The target was a two-component response regulator from Gloeobacter, possibly a single domain of it.

Target sequence: MRAERRTILLVENNPAAVVMVERAFRQGQLDFALKVVLDGREALLYLGGEPPYTDRESYPLPVMVISNIQMPHVSGFELLTWMRRQDHLKDIPVVMLSSSALESDSDQAYALGAFSYLIKPIGTESLINVVQSLNLS

Starting minibinder sequence: MTFEEFLFEFLEKFLEFLESQGIPEKTLEEILNFYREKFIEKFSGFADEDDDGEVSDEQEELFKKVLKEFMKEVEEEAEKQ

Backbone model:
Amino acid sequence: MRAERRTILLVENNPAAVVMVERAFRQGQLDFALKVVLDGREALLYLGGEPPYTDRESYPLPVMVISNIQMPHVSGFELLTWMRRQDHLKDIPVVMLSSSALESDSDQAYALGAFSYLIKPIGTESLINVVQSLNLS
Amino acid sequence: MTFEEFLFEFLEKFLEFLESQGIPEKTLEEILNFYREKFIEKFSGFADEDDDGEVSDEQEELFKKVLKEFMKEVEEEAEKQ
């Protein structure tokens, strides 16, 4: 019997930032499937199970969402708020990625229900710590 | 291969190169963003085309040339340090 890996969804509109997260996953040897969407609108489709993401075997619901905050059209804050309104998504941990170290920005993220707030560039150690916190039991 | 997939391949190869040059982790993304913008500018005509086809020999050669050019720029800056 083959073990199925749990899925983490990365929502990040900057390809350079995506590559940096992929690097951290490789260096940390994290045993998760990383699914990437480059757009907050695509994140809504993925999480909602809407086309083209209707097949949950190909596009499993994630055990964690890692999302950039500053994105055009659908921001990370808007995505988080929307997720918290969906009964089947509301308990999924959401990690916010930002270039901002402003306390007001991190305070807003936590007030909206973010699990964690990380400052870019994301180091391997920071990513490992956040992902390992999922093993709560 | 789509333009986005082409861009990701460039960024992945260039990141590997930057790491081989000893570039500190904290500055990798900034440099990647700088060269991401330059890559897009060099390939702007490519971005306007239909993304349904295979990479042409001309596009592959341009990719290799641009990648090598950018690597040389980084190497020359490192020698000035």

All structures and binding effects described here were predicted by computation, not measured in a laboratory.

The binder was changed by F8W/L15R/L32Q, and a large impairment of binding was predicted. In the parent sequence, F8 lay against target P15, V18, V19 and L38, L15 against V19, M20 and R23, and L32 against M20. The mutant docked differently, and none of its new side chains kept a steady contact. Added bulk and polarity probably suited this mostly nonpolar surface poorly.

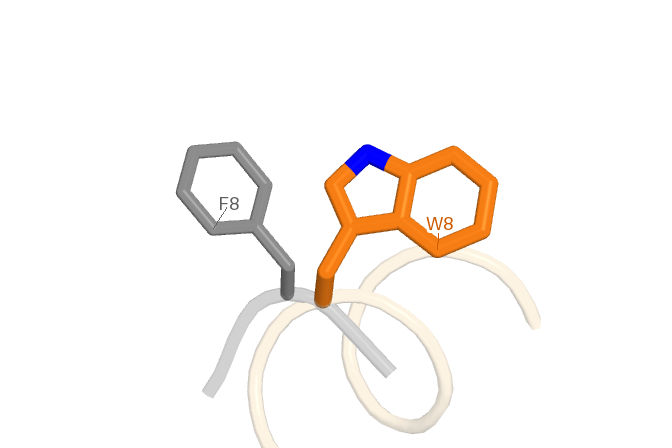
F8W, with the old binder laid onto the new pose and no target residue near enough to draw; close-ups show old side chains in gray, new ones in orange and target residues in blue. Each close-up shows one of several predicted models, with close polar atoms joined by dashes; the discussion ignores those that don't recur across predictions.

The next mutant carried E19R/L32H, and the computed verdict was a heavy loss. Binder E19 had formed a salt bridge with target R23 and a hydrogen bond with Q27. The mutant could not be placed reliably. Arginine would have faced a like charge, while histidine would have been a more polar partner than leucine for target M20.

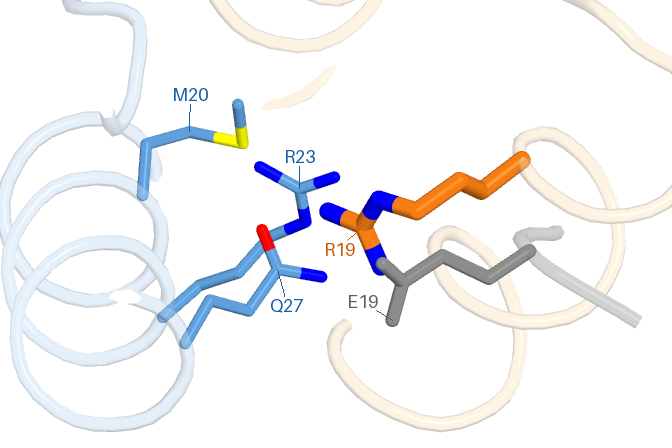
E19R, overlaid on the parent pose, with target M20, R23 and Q27.

After E19Y/E29V/L32F, the binder was expected to bind far more loosely. No dependable complex emerged. Tyrosine removed the charge that had paired with target R23, valine shortened a side chain that had reached A17 and M20, and phenylalanine put a rigid ring where leucine had met M20. Any of these could have contributed.

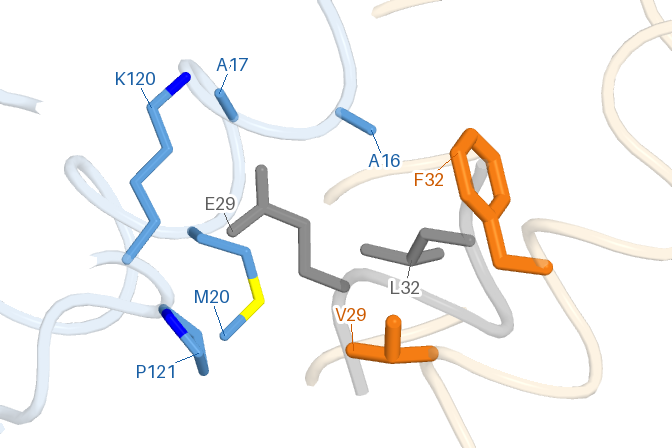
E29V/L32F, overlaid on the parent pose, with target A16, A17, M20, K120 and P121.

With F8I/E29Y, predicted recognition of the target continued essentially unaltered. The smaller I8 only grazed target P15 and V19. Y29, however, kept the glutamate's contacts with target A17 and M20, extended them to A16 and P121, and hydrogen-bonded to N14. A gain on the binder's second helix may have offset a loss on its first. The parent sequence was retained.

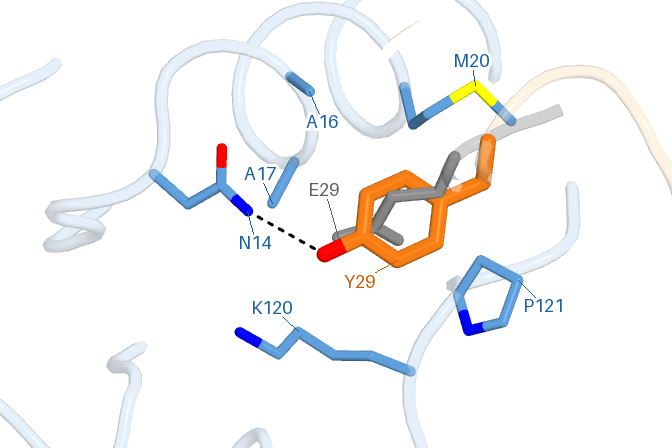
E29Y with target N14, A16, A17, M20, K120 and P121.

The mutant carrying F8I/D57E fell far short of the parent sequence in modelled binding. I8 merely brushed target P15, and position 57, on the third helix, made no steady contact as either residue. Binder L7 lost target P15, L15 lost V19, and E25 lost its salt bridge with R23. Without Y29, there may have been nothing to compensate for the missing phenylalanine, although an effect of D57E could not be excluded.

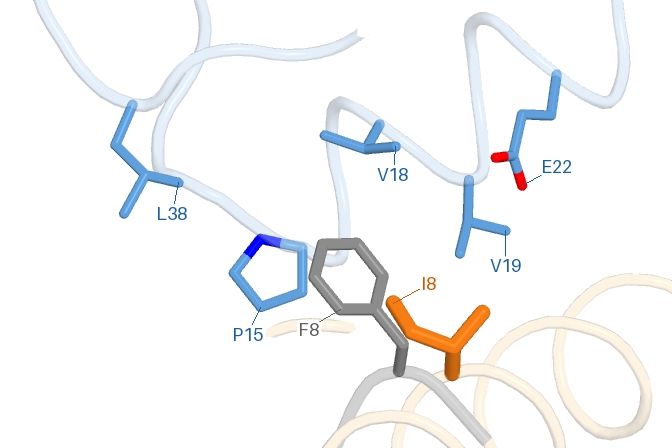
F8I with target P15, V18, V19, E22 and L38.

Changing the binder by E25H/L28K/N33D brought a severe predicted impairment. In the parent sequence, E25 paired with target R23, L28 rested against M20 and R23, and N33 hydrogen-bonded to N14. The mutant's position was uncertain. Removing an acid and adding a lysine beside the same target arginine was a plausible cause.

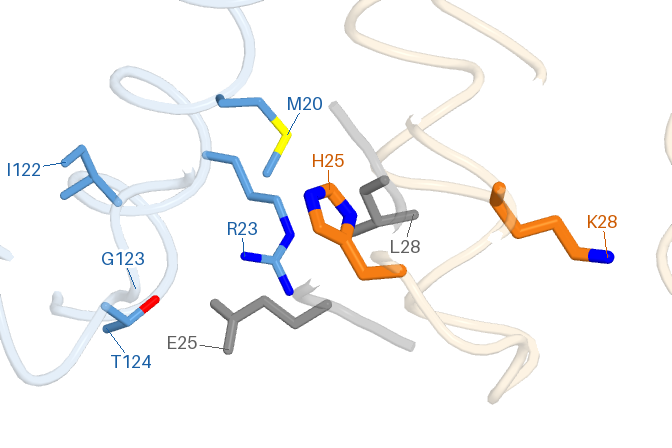
E25H/L28K, overlaid on the parent pose, with target M20, R23, I122, G123 and T124.

For L11H/L15F, the computed verdict was a large loss. The two leucines, a helical turn apart, had together covered target P15, V19, M20 and R23. No trustworthy binding mode was found once they were replaced, suggesting that a polar ring, a bulky ring or both fitted this stretch poorly.

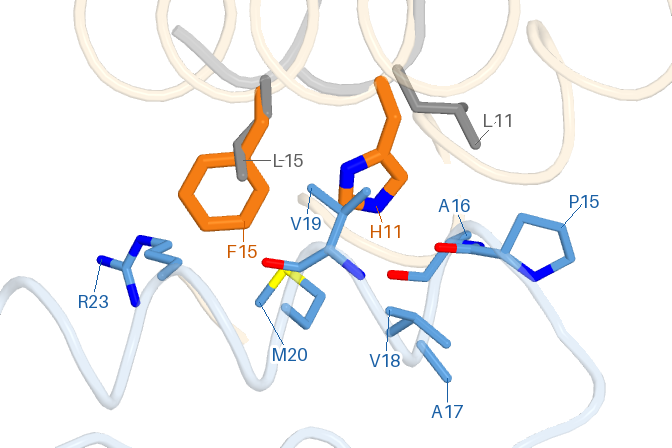
L11H/L15F, overlaid on the parent pose, with target P15 through M20 and R23.

After F8Y/K26E, much looser binding was expected. Binder K26 had made only glancing contact with target P121, whereas F8 had occupied the nonpolar patch of P15, V18, V19 and L38. The mutant could not be docked with confidence. Burying a hydroxyl in that patch may have been costly, but the charge reversal was not tested separately.

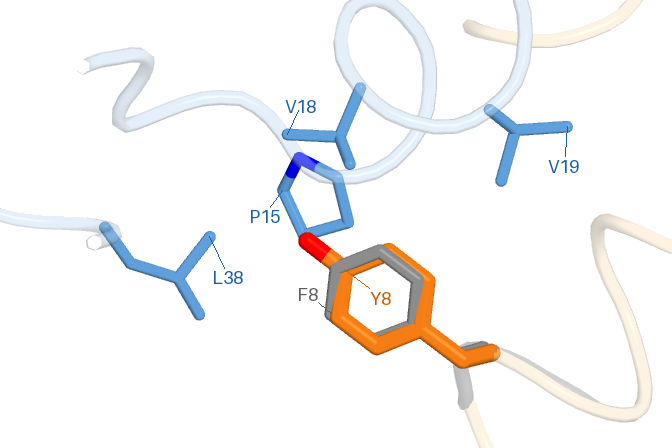
F8Y, overlaid on the parent pose, with target P15, V18, V19 and L38.

With L7Q/E29Y, predicted recognition improved. Q7 touched target P15 just as leucine had. Y29 again spread across target A16, A17, M20 and P121 and hydrogen-bonded to N14, this time with F8 still present. Binder L11 gained target A16, while E12 lost V19 and L15 lost M20. Tyrosine, offering both a broad ring and a hydroxyl, seemed the likelier source of the benefit. This mutant became the parent sequence.

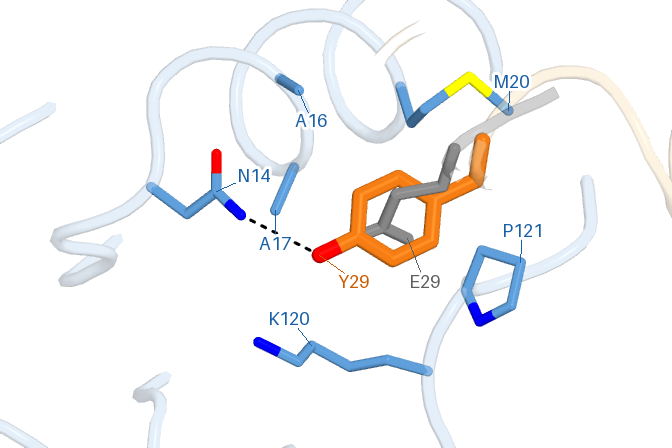
E29Y with target N14, A16, A17, M20, K120 and P121.

The mutant carrying L32M/F34K roughly matched the parent sequence in modelled binding. Methionine met target V19 where leucine had met A16 and M20, and binder L11 lost its own contact with V19. Position 34 had no steady partner on the target before or after. Nonpolar contact appeared to have been redistributed, and neither replacement was kept.

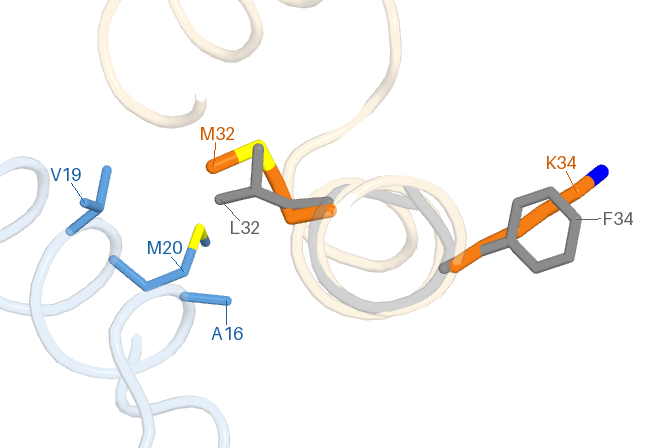
L32M/F34K with target A16, V19 and M20.

The binder was next changed by L28Q/Y29L/E58K, with a large predicted impairment. No reliable complex was obtained. Glutamine put a polar group where L28 had covered target M20 and R23, and leucine could supply neither the tyrosine's ring nor its hydrogen bond to target N14. Binder E58 had made no steady contact, so the other two replacements were the more obvious suspects.

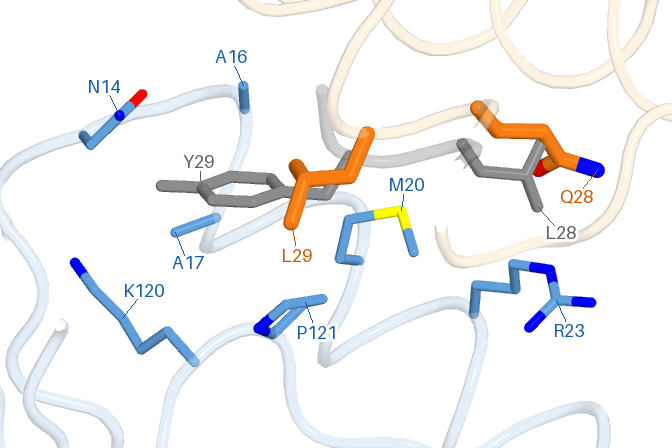
L28Q/Y29L, overlaid on the parent pose, with target N14, A16, A17, M20, R23, K120 and P121.

For E4R/F8I, the computed verdict was a gain. Binder E4 had simply leaned on target L38. R4 also reached P15, hydrogen-bonded to the L38 backbone and formed a salt bridge with D39. I8 now sat against target P15, V18 and L38, although V19 was given up, as was a hydrogen bond from binder E25 to target T124. Since F8I had accompanied neutral and poor results earlier, the arginine probably helped, perhaps by steadying this end of the helix. Both replacements entered the parent sequence.

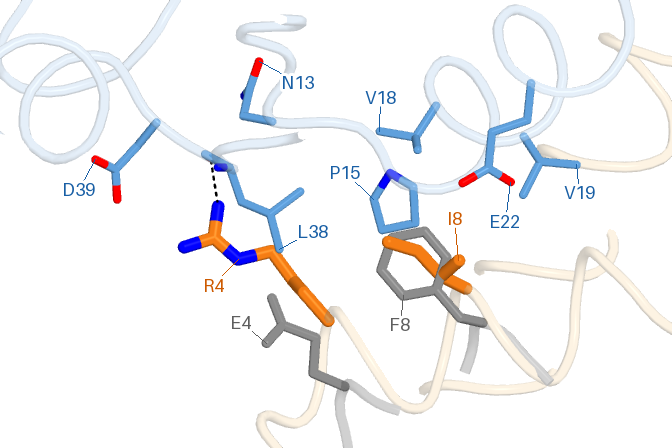
E4R/F8I with target N13, P15, V18, V19, E22, L38 and D39.

After R4N/E25Y, the binder was expected to bind far more loosely. The short N4 scarcely reached target P15 and L38, and binder Q7 and I8 both lost P15. Y25 contacted target M20 and P121 through G123, hydrogen-bonding to the backbone of I122 and G123, but gave up the salt bridge with R23. These new contacts evidently did not make up for losing two ion pairs and loosening the start of the first helix.

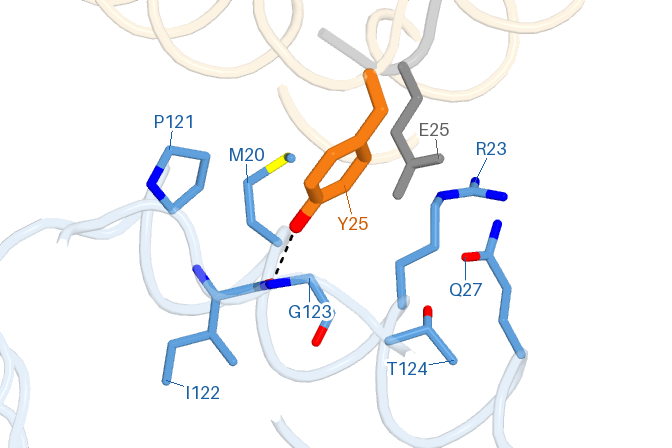
E25Y with target M20, R23, Q27 and P121 through T124.

With R4K/E12R/L32M, predicted recognition improved. K4 kept target P15 and L38, exchanging the arginine's polar contacts for a hydrogen bond to the N13 backbone. Binder E12 had sat near the like charge of target E22, and R12 turned that repulsion into a salt bridge. M32 touched target V19 as well as M20. The reversal at position 12 offered the clearest explanation, though it was not isolated. All three replacements were carried forward.

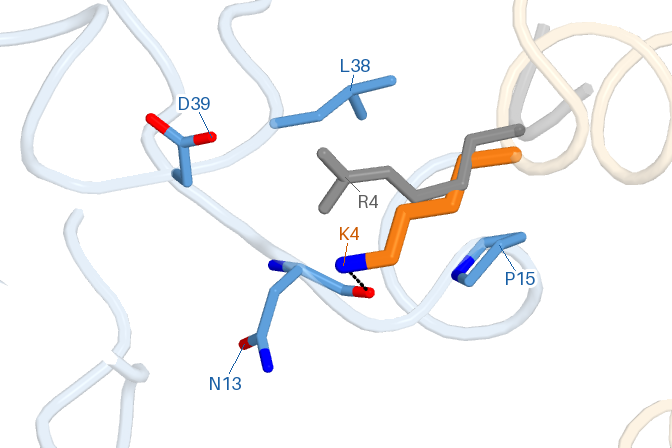
R4K with target N13, P15, L38 and D39.

The mutant carrying R12K/M32D greatly underperformed the parent sequence in modelled binding. Its placement was unreliable. Lysine preserved the positive charge that had paired with target E22, but aspartate put a short, charged side chain where methionine had covered V19 and M20. The cost of burying that carboxylate seemed the likelier problem.

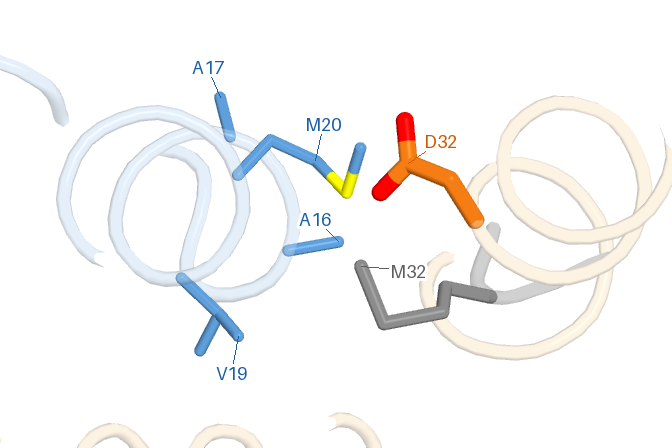
M32D with target A16, A17, V19 and M20.

Changing the binder by K4S/E25R/Y29E led to a severe predicted impairment. No convincing complex was found. Serine was probably too short to span target N13, P15 and L38 as lysine had, arginine set a like charge against target R23, and glutamate withdrew the ring that had covered target A16, A17, M20 and P121.

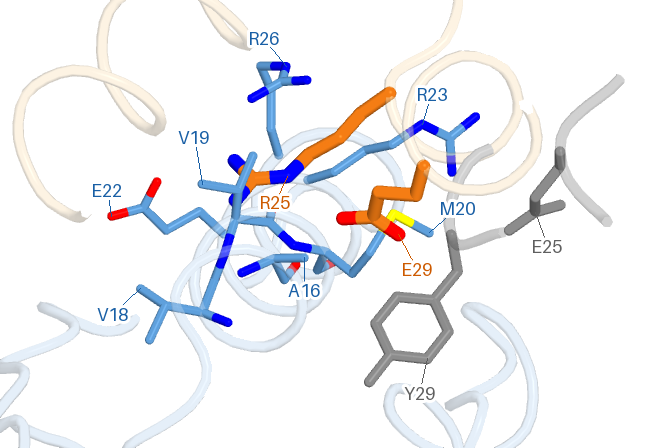
E25R/Y29E, overlaid on the parent pose, with target A16, V18, V19, M20, E22, R23 and R26.

For L11I/L15N/R36E, the computed verdict was a loss. I11 kept target P15 and V19 but not A16, N15 kept V19 but not R23, and E36 touched P15 as arginine had. Binder I8 also lost target V18, and Y29 lost its hydrogen bond to N14. The complex persisted, but the leucines appeared to have filled the interface better than their replacements.

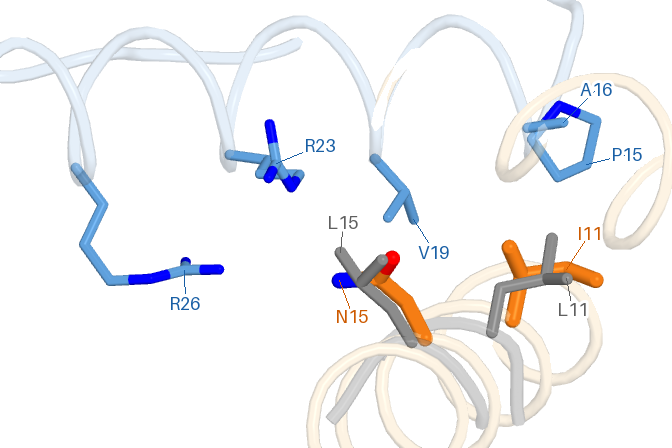
L11I/L15N with target P15, A16, V19, R23 and R26.

The best design overall was therefore the parent sequence left by R4K/E12R/L32M, which differed from the start by E4K/L7Q/F8I/E12R/E29Y/L32M. Its interface was modelled with confidence, and its predicted binding was far better than that of the starting binder.

Final sequence: MTFKEFQIEFLRKFLEFLESQGIPEKTLYEIMNFYREKFIEKFSGFADEDDDGEVSDEQEELFKKVLKEFMKEVEEEAEKQ

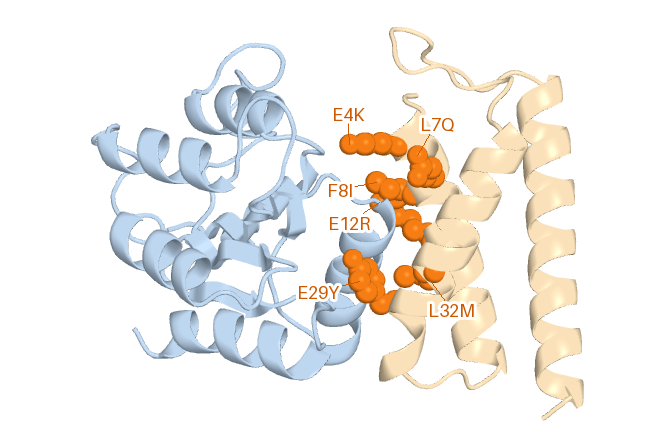
The whole final complex, with the target in pale blue, the binder in pale orange and side chains that differ from the start as orange spheres.

The predictions favored a binder whose first two helices covered the target's nonpolar stretch from P15 to M20, along with L38. This called for leucine at binder positions 11, 15 and 28, leucine or methionine at 32, and phenylalanine or, in a suitable background, isoleucine at 8. Tyrosine at 29 extended the coverage to target P121 and, like binder N33, hydrogen-bonded to N14.

Around this core, the predictions favored a long, basic side chain at binder position 4 near target N13, L38 and D39, arginine at 12 opposite E22, and glutamates at 19 and 25 facing R23, with E19 also reaching R26. Position 7 tolerated glutamine. They disfavored polar or charged replacements in the core, larger rings at positions 8, 15 and 32, short side chains at 4, and loss of Y29 or of either acid beside target R23. Because the replacements were all made in groups, these preferences remained inferences about the individual positions.